Designing a Small Helical Binder for Biotin Carboxyl Carrier Protein

A phenylalanine sits just past a run of three glycines, in a loop of the biotin carboxyl carrier protein of acetyl-CoA carboxylase from Streptomyces. That protein is our target, and the loop and nearby strands form our site.

The target sequence: MPSDSNSPAHVVKSPVVGTFYEAPQGGGEPFVTVGQRVAVGDVLGIVEAMEVMNHIEANEAGVVTARLVKDGAPVEYDEPLFTIA

The starting design, an 87-residue minibinder: SALSPRQVEFQLSTVAALERQEARQAADVPPEELPELRARFARDRLRIYERLERGGALSPEHAAGMERSRRVIAEYERLERARRAAQ

Folding the sequences together gives this model.
């Protein structure tokens, strides 16, 4: 019996090609951890594209169920970064 | 090294976002978790303020924010030292 298949996870994707950072200035606490409840608009991470930084914000309220990228990793346009359920 | 005006604006917008997130989370946690929560957010803000200061972009208003952040961290660390000493 699938327990969670009736409510699709919301996927937060990168709006740009760049480098993903999990914390405000690297080396601090991550903006969020898996299992943490978030609200729409909460900052989950940062993607830096060349000299432009972008906040990655929650698109839905819920619990962060996964972080799909590692701190400092390159990411592509539309690459999934987080899931929220 | 100096920050561009766009980088300064981004850093300040991150401080503002952290303040909003702290306010929301503080409303949802038990009182005994508040000191750690506030210290965690204060450390994040302090790192940003220090970057702005090193770049020559720290206004007097934000310097006051930096000092407030230091006080929050120092108080939490004092409380934690007292707890460890009592163990």
């Amino acid at each position: 019996m699938p327990s969670d298949s009736n409510s699709p996870a919301h996927v937060v994707k990168s709006p740009v090609v760049g480098t993903f950072y999990e914390a405000p200035q690297g080396g601090g606490e991550p903006f969020v951890t898996v299992g943490q409840r978030v609200a729409v608009g909460d900052v989950l991470g940062i993607v830096e594209a060349m000299e432009v930084m972008n906040h990655i914000e929650a698109n839905e309220a819920g619990v962060v169920t996964a972080r799909l990228v590692k701190d400092g990793a390159p990411v592509e346009y539309d690459e999934p970064l987080f899931t929220i359920a | 090294s100096a920050l561009s005006p766009r980088q300064v604006e981004f850093q300040l917008s991150t401080v503002a976002a952290l303040e909003r997130q702290e306010a929301r989370q503080a409303a949802d946690v038990p009182p005994e978790e508040l000191p750690e929560l506030r210290a965690r957010f204060a450390r994040d803000r302090l790192r940003i303020y220090e970057r702005l200061e090193r770049g020559g972009a720290l206004s007097p208003e934000h310097a006051a924010g930096m000092e407030r952040s230091r006080r929050v961290i120092a108080e939490y660390e004092r409380l934690e030292r007292a707890r460890r000493a009592a163990q």

None of these binders has been made or tested; structures and outcomes alike are computed. Each variant is built on the best design so far, which we call the template, and is compared with it.

What does F10->N, in the binder's first helix, do to predicted affinity for the target? It lowers it. A large aromatic ring becomes a small polar amide, which is also less suited to a helix. Neither design can be placed reliably on the target, so no particular contact explains the result.

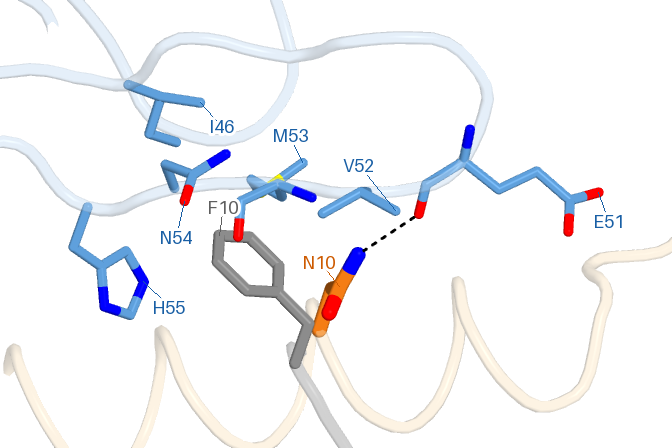
F10->N beside target I46, M53, N54 and H55, with the old side chain gray, the new one orange and the target's residues blue. Here and below, any dashes link polar atoms that lie close in one sampled model; the text follows the consensus of the predictions, so the two can differ.

How would you characterise the effect of T14->R + R40->N? Unfavourable: predicted binding suffers. The binder's first helix gains a long, positive side chain and its second helix loses one. The binding arrangement remains uncertain, and we cannot divide the blame between the two edits.

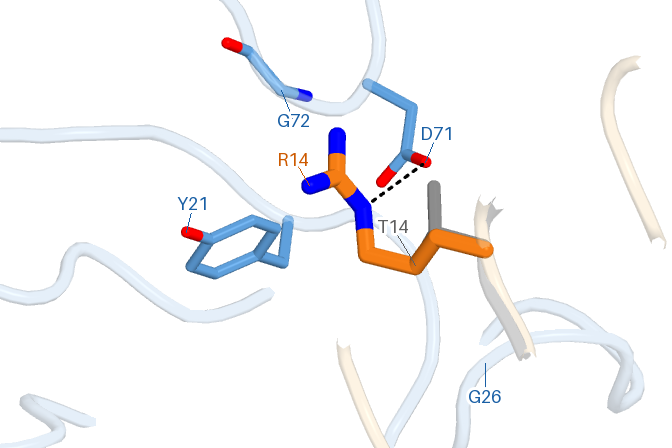
T14->R near target Y21, G26, D71 and G72, with the old binder laid onto the new pose.

Does F10->M + Q21->T help or harm? It harms modelled binding. Both edits lie in the binder's first helix. Methionine keeps position 10 hydrophobic but gives up the flat ring, while threonine shortens position 21. There are no trustworthy contacts to tell us which matters.

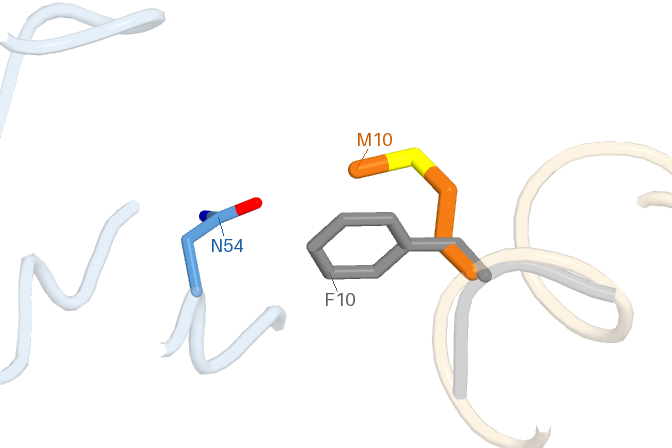
F10->M near target N54, with the old binder superimposed on the new pose.

Then what does Q21->T do by itself? It lowers predicted affinity. Threonine is shorter than glutamine and branches close to the backbone, so it may cost reach or helix stability, though we still have no dependable pose to check. Since this edit hurts alone, the previous variant cannot be held against methionine at binder position 10.

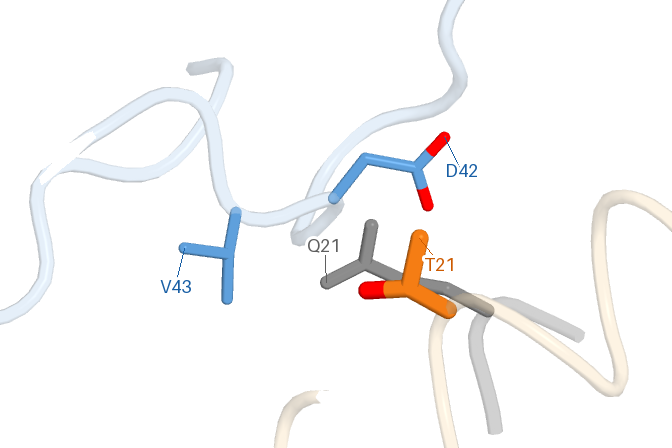
Q21->T beside target D42 and V43.

What is the effect of Q11->Y + L18->Y? Unfavourable: binding is expected to weaken. Two bulky aromatic side chains arrive two turns apart on the same face of the binder's first helix. They do not settle the binder into a clear position, and the cause of the loss stays open.

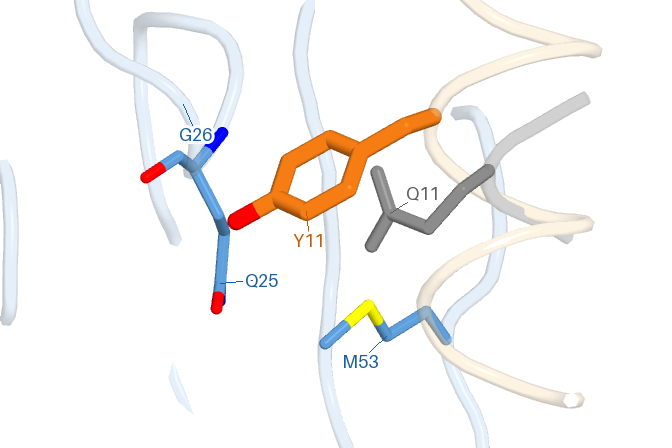
Q11->Y near target Q25, G26 and M53.

Is F41->Y, in the binder's second helix, a help or a harm? Neither, really: predicted binding stays about the same. The edit adds only a hydroxyl to an existing ring, and the binder's placement is unresolved with or without it. The starting design remains the template.

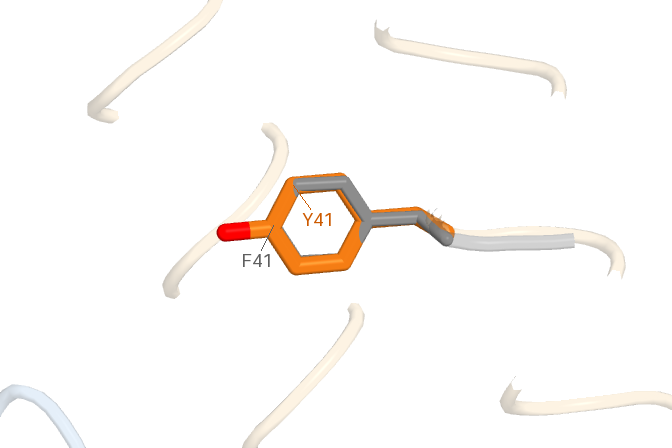
F41->Y, with no target residue close enough to be drawn.

What does Q21->M do to affinity? It raises predicted affinity greatly. The binder now has a well-defined pose, with its M21 resting against target D42 and V43. Methionine is about as long as glutamine but replaces the polar amide with a flexible, nonpolar end. That probably suits the valine and the carbon portion of the aspartate, and it leaves no amide to be stripped of water. This variant becomes the template.

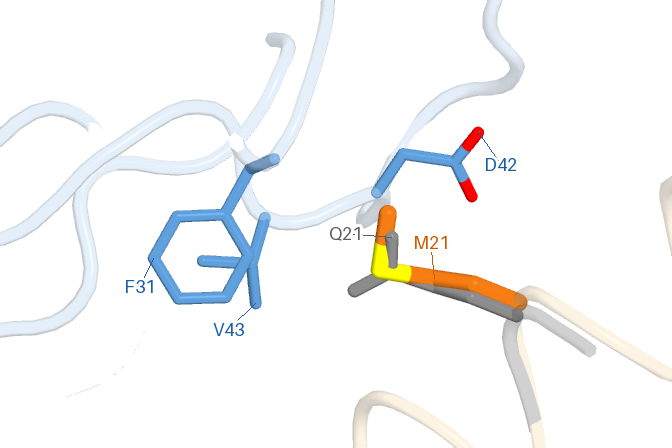
Q21->M among target F31, D42 and V43.

How would you describe the effect of R24->Y, about a turn further along the first helix? Strongly unfavourable: modelled binding suffers badly. Binder R24 does two jobs, lying against target A39 and forming a salt bridge with target D42. Tyrosine keeps the alanine contact but has no positive charge to offer the aspartate, so the lost bridge is the likely cost.

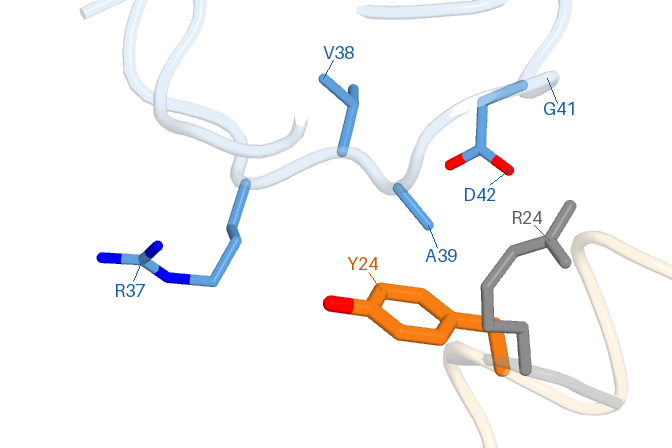
R24->Y near target R37, A39 and D42.

Does R24->K, at the same position, help or harm? It harms predicted binding severely. Lysine keeps the salt bridge with target D42 but loses the contact with target A39, the mirror image of tyrosine. Together these variants suggest that the position needs both interactions, and that arginine, with its longer reach and broad, flat charged group, can supply them at once.

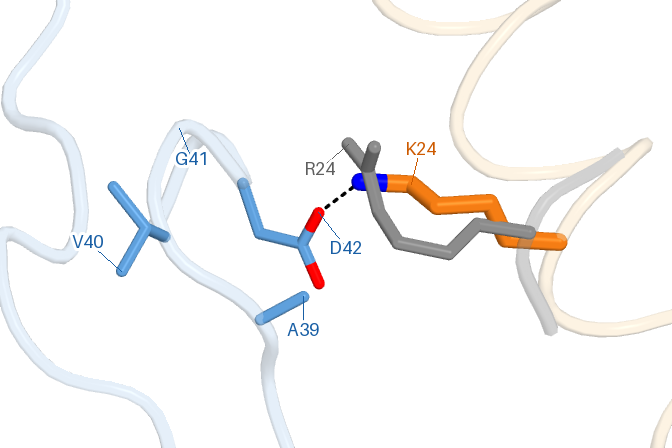
R24->K near target A39, V40, G41 and D42.

What does Q11->Y alone do to affinity? It lowers it in the prediction. Binder Q11 lies against target Q25 and hydrogen-bonds to it. Tyrosine gives up both interactions and only grazes target P24 and M53. The rigid ring seems to find no snug place here, so its extra surface buys little.

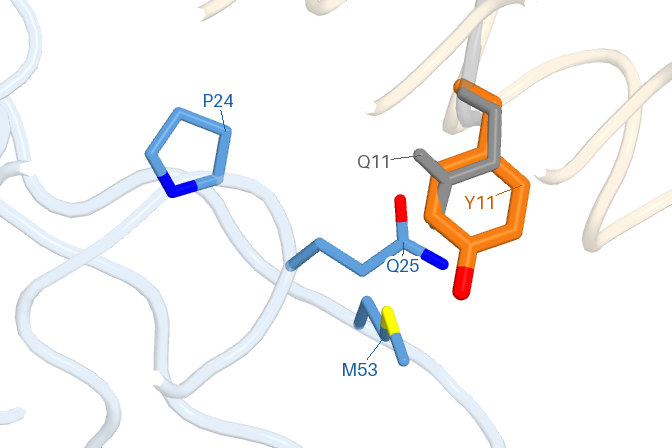
Q11->Y near target P24, Q25 and M53.

How should we characterise R47->S + I48->F, in the binder's second helix? Unfavourable: computed binding weakens. Binder R47 runs along target G27 and G28, whereas the short serine just brushes target P24 and Q25. At binder position 48, phenylalanine meets target P24 as isoleucine does.

The first helix is affected too: binder Q11 loses its hydrogen bond to target Q25, and binder T14 loses contact with target F31, our opening phenylalanine. This suggests that the whole binder shifts, although we cannot say which edit moves it.

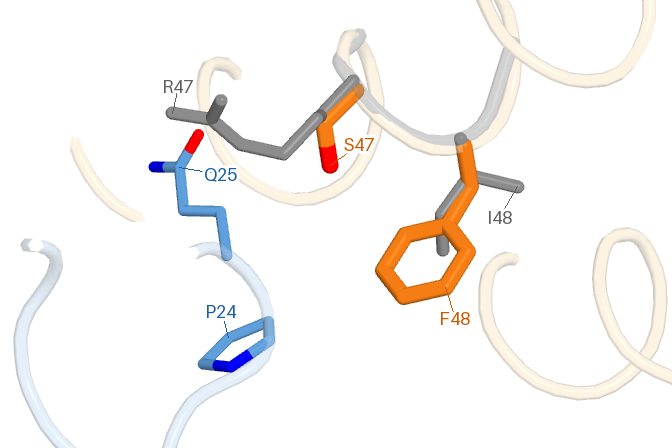
R47->S + I48->F beside target P24 and Q25, with the old binder laid onto the new pose.

Does M21->N help or harm the binder? It harms predicted binding greatly. The template's M21 sits against target D42 and V43, but with asparagine there the binder no longer has a reliable pose at all. A short polar side chain presumably cannot fill the place of a long nonpolar one.

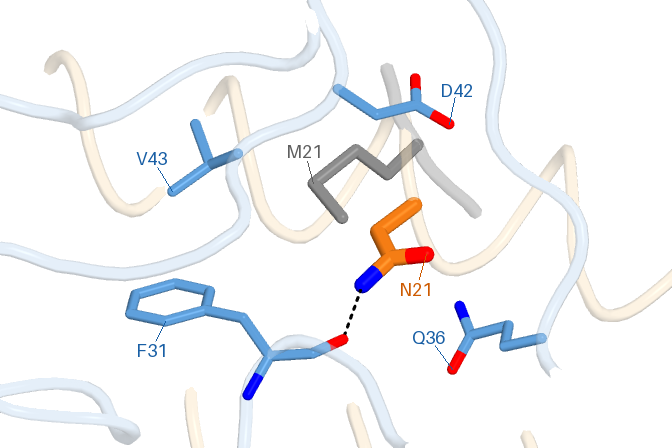
M21->N near target F31, Q36, D42 and V43.

What does Q11->L + D44->N, one edit in each of the two helices, do to affinity? It raises predicted affinity by a large margin. Leucine at binder position 11 gives up the hydrogen bond to target Q25 and makes only glancing contact with it. Binder N44 keeps the aspartate's contact with target P24, and now also meets target E29 and hydrogen-bonds to its backbone.

The chemistry is suggestive: asparagine removes a negative charge near a glutamate, and its amide can donate a hydrogen bond as well as accept one. Still, neither edit is tried alone, so the credit belongs to the pair. Both join M21 in the new template.

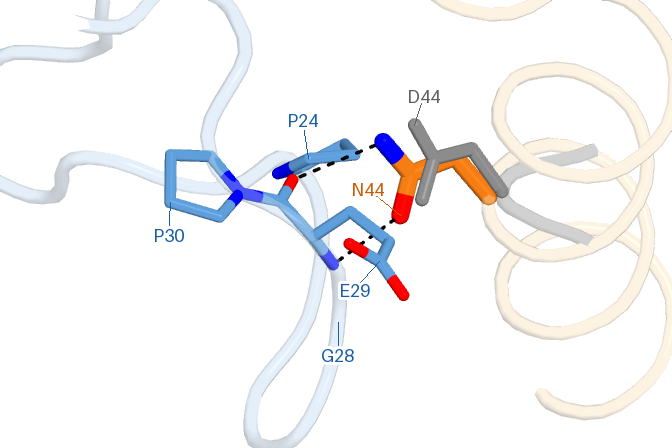
D44->N beside target P24, G28, E29 and P30.

How would you judge the effect of F10->N + Q25->N, both in the binder's first helix? Very unfavourable: modelled binding falls sharply. Binder F10 covers target I46, M53, N54 and H55 on the strands. Asparagine retains only M53 of these, adding a hydrogen bond to the backbone of target E51. The binder's own Q25 scarcely reaches target Q36 and D42, and its replacement hydrogen-bonds to D42.

Elsewhere, binder R6 gains contact with target E51, but binder R24 leaves target A39, and binder R47 loses both its contact with target Q25 and its hydrogen bond to the backbone of target G27. The new polar contacts apparently cannot repay these losses. The earlier result for F10->N alone also points to the ring's importance.

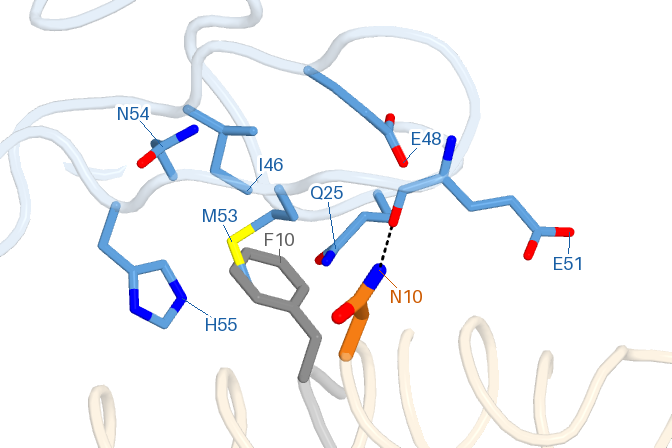
F10->N near target I46, E51, M53, N54 and H55.

Does M21->Q, restoring the starting residue, help or harm the present template? It harms expected binding a great deal. Glutamine still touches target D42 and hydrogen-bonds to the backbone of target V43, but no longer nestles against that valine. Binder R24 also loses target A39, and binder R47 and R51 both lose target Q25. Methionine's nonpolar fit seems to help seat both helices in a way that the hydrogen bond does not.

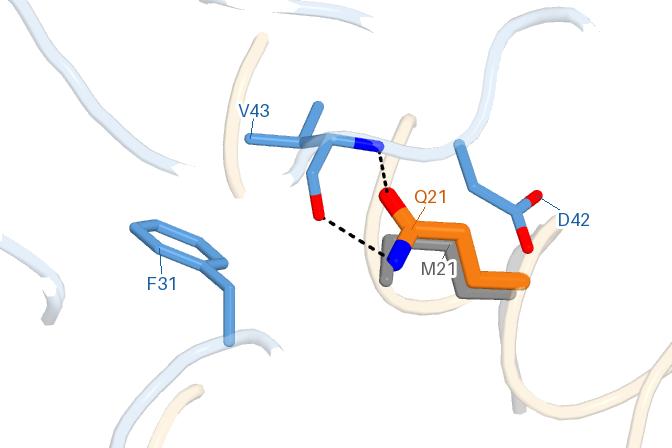
M21->Q among target F31, D42 and V43.

What does N44->H + R51->N, in the second helix, do to affinity? It lowers predicted affinity steeply. Histidine stays against target P24 and E29 but lacks asparagine's hydrogen bond to the E29 backbone. Binder R51 leans on target Q25, which the shorter asparagine hardly reaches. Binder R24 again loses target A39, while binder R47 loses target Q25 and its bond to the target G27 backbone. Poorer hydrogen-bond geometry, shorter reach or both may be responsible.

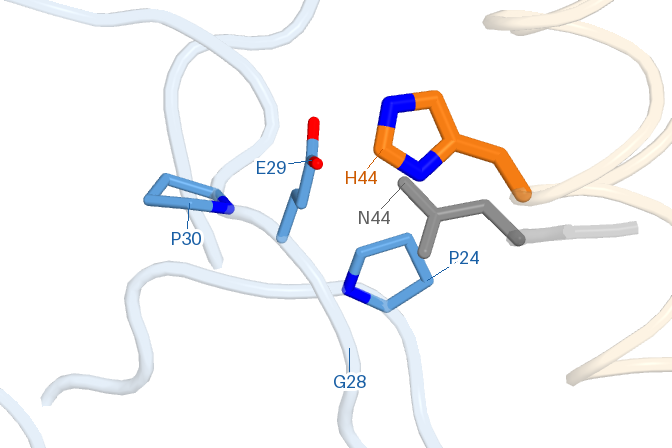
N44->H beside target P24, G28, E29 and P30.

The best design overall therefore carries Q11->L + Q21->M + D44->N. It is predicted to bind far better than the starting design, and its interface is modelled with confidence.

Its sequence: SALSPRQVEFLLSTVAALERMEARQAADVPPEELPELRARFARNRLRIYERLERGGALSPEHAAGMERSRRVIAEYERLERARRAAQ

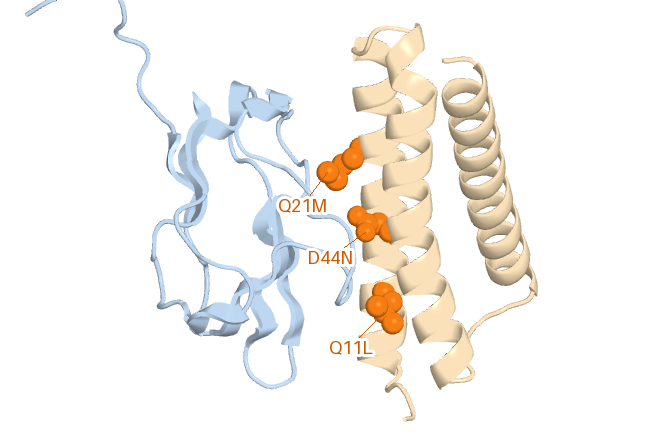
The whole final complex, with the target pale blue, the binder pale orange and the side chains that differ from the start as orange spheres.

So what does this target want from a binder? Along the first helix, the predictions favour a largely nonpolar face. An aromatic ring at binder position 10 covers the target's strands at I46 and M53 through H55. Binder T14 and L18 meet target F31, with the threonine also hydrogen-bonding to target H55. A long, flexible methionine at binder position 21 fits against target D42 and V43, and arginine at binder position 24 both touches target A39 and pairs with target D42.

Along the second helix, the predictions favour side chains that follow the target's glycine-rich loop and bond to its backbone. A neutral asparagine at binder position 44, favoured together with leucine at 11, bonds to target E29, and the long binder R47 bonds to target G27. Around them, binder I48 meets target P24, binder R40 meets target E29, and binder R51 meets target Q25.

The predictions argue against polar side chains at binder position 21, asparagine at 10, tyrosine at 11, and replacements at 24 that do only half of arginine's work. Shortening the arginines at binder positions 40, 47 and 51 also looks unwise, though that evidence comes only from paired edits. In these models, a new hydrogen bond is a poor trade when it costs a well-fitted nonpolar contact.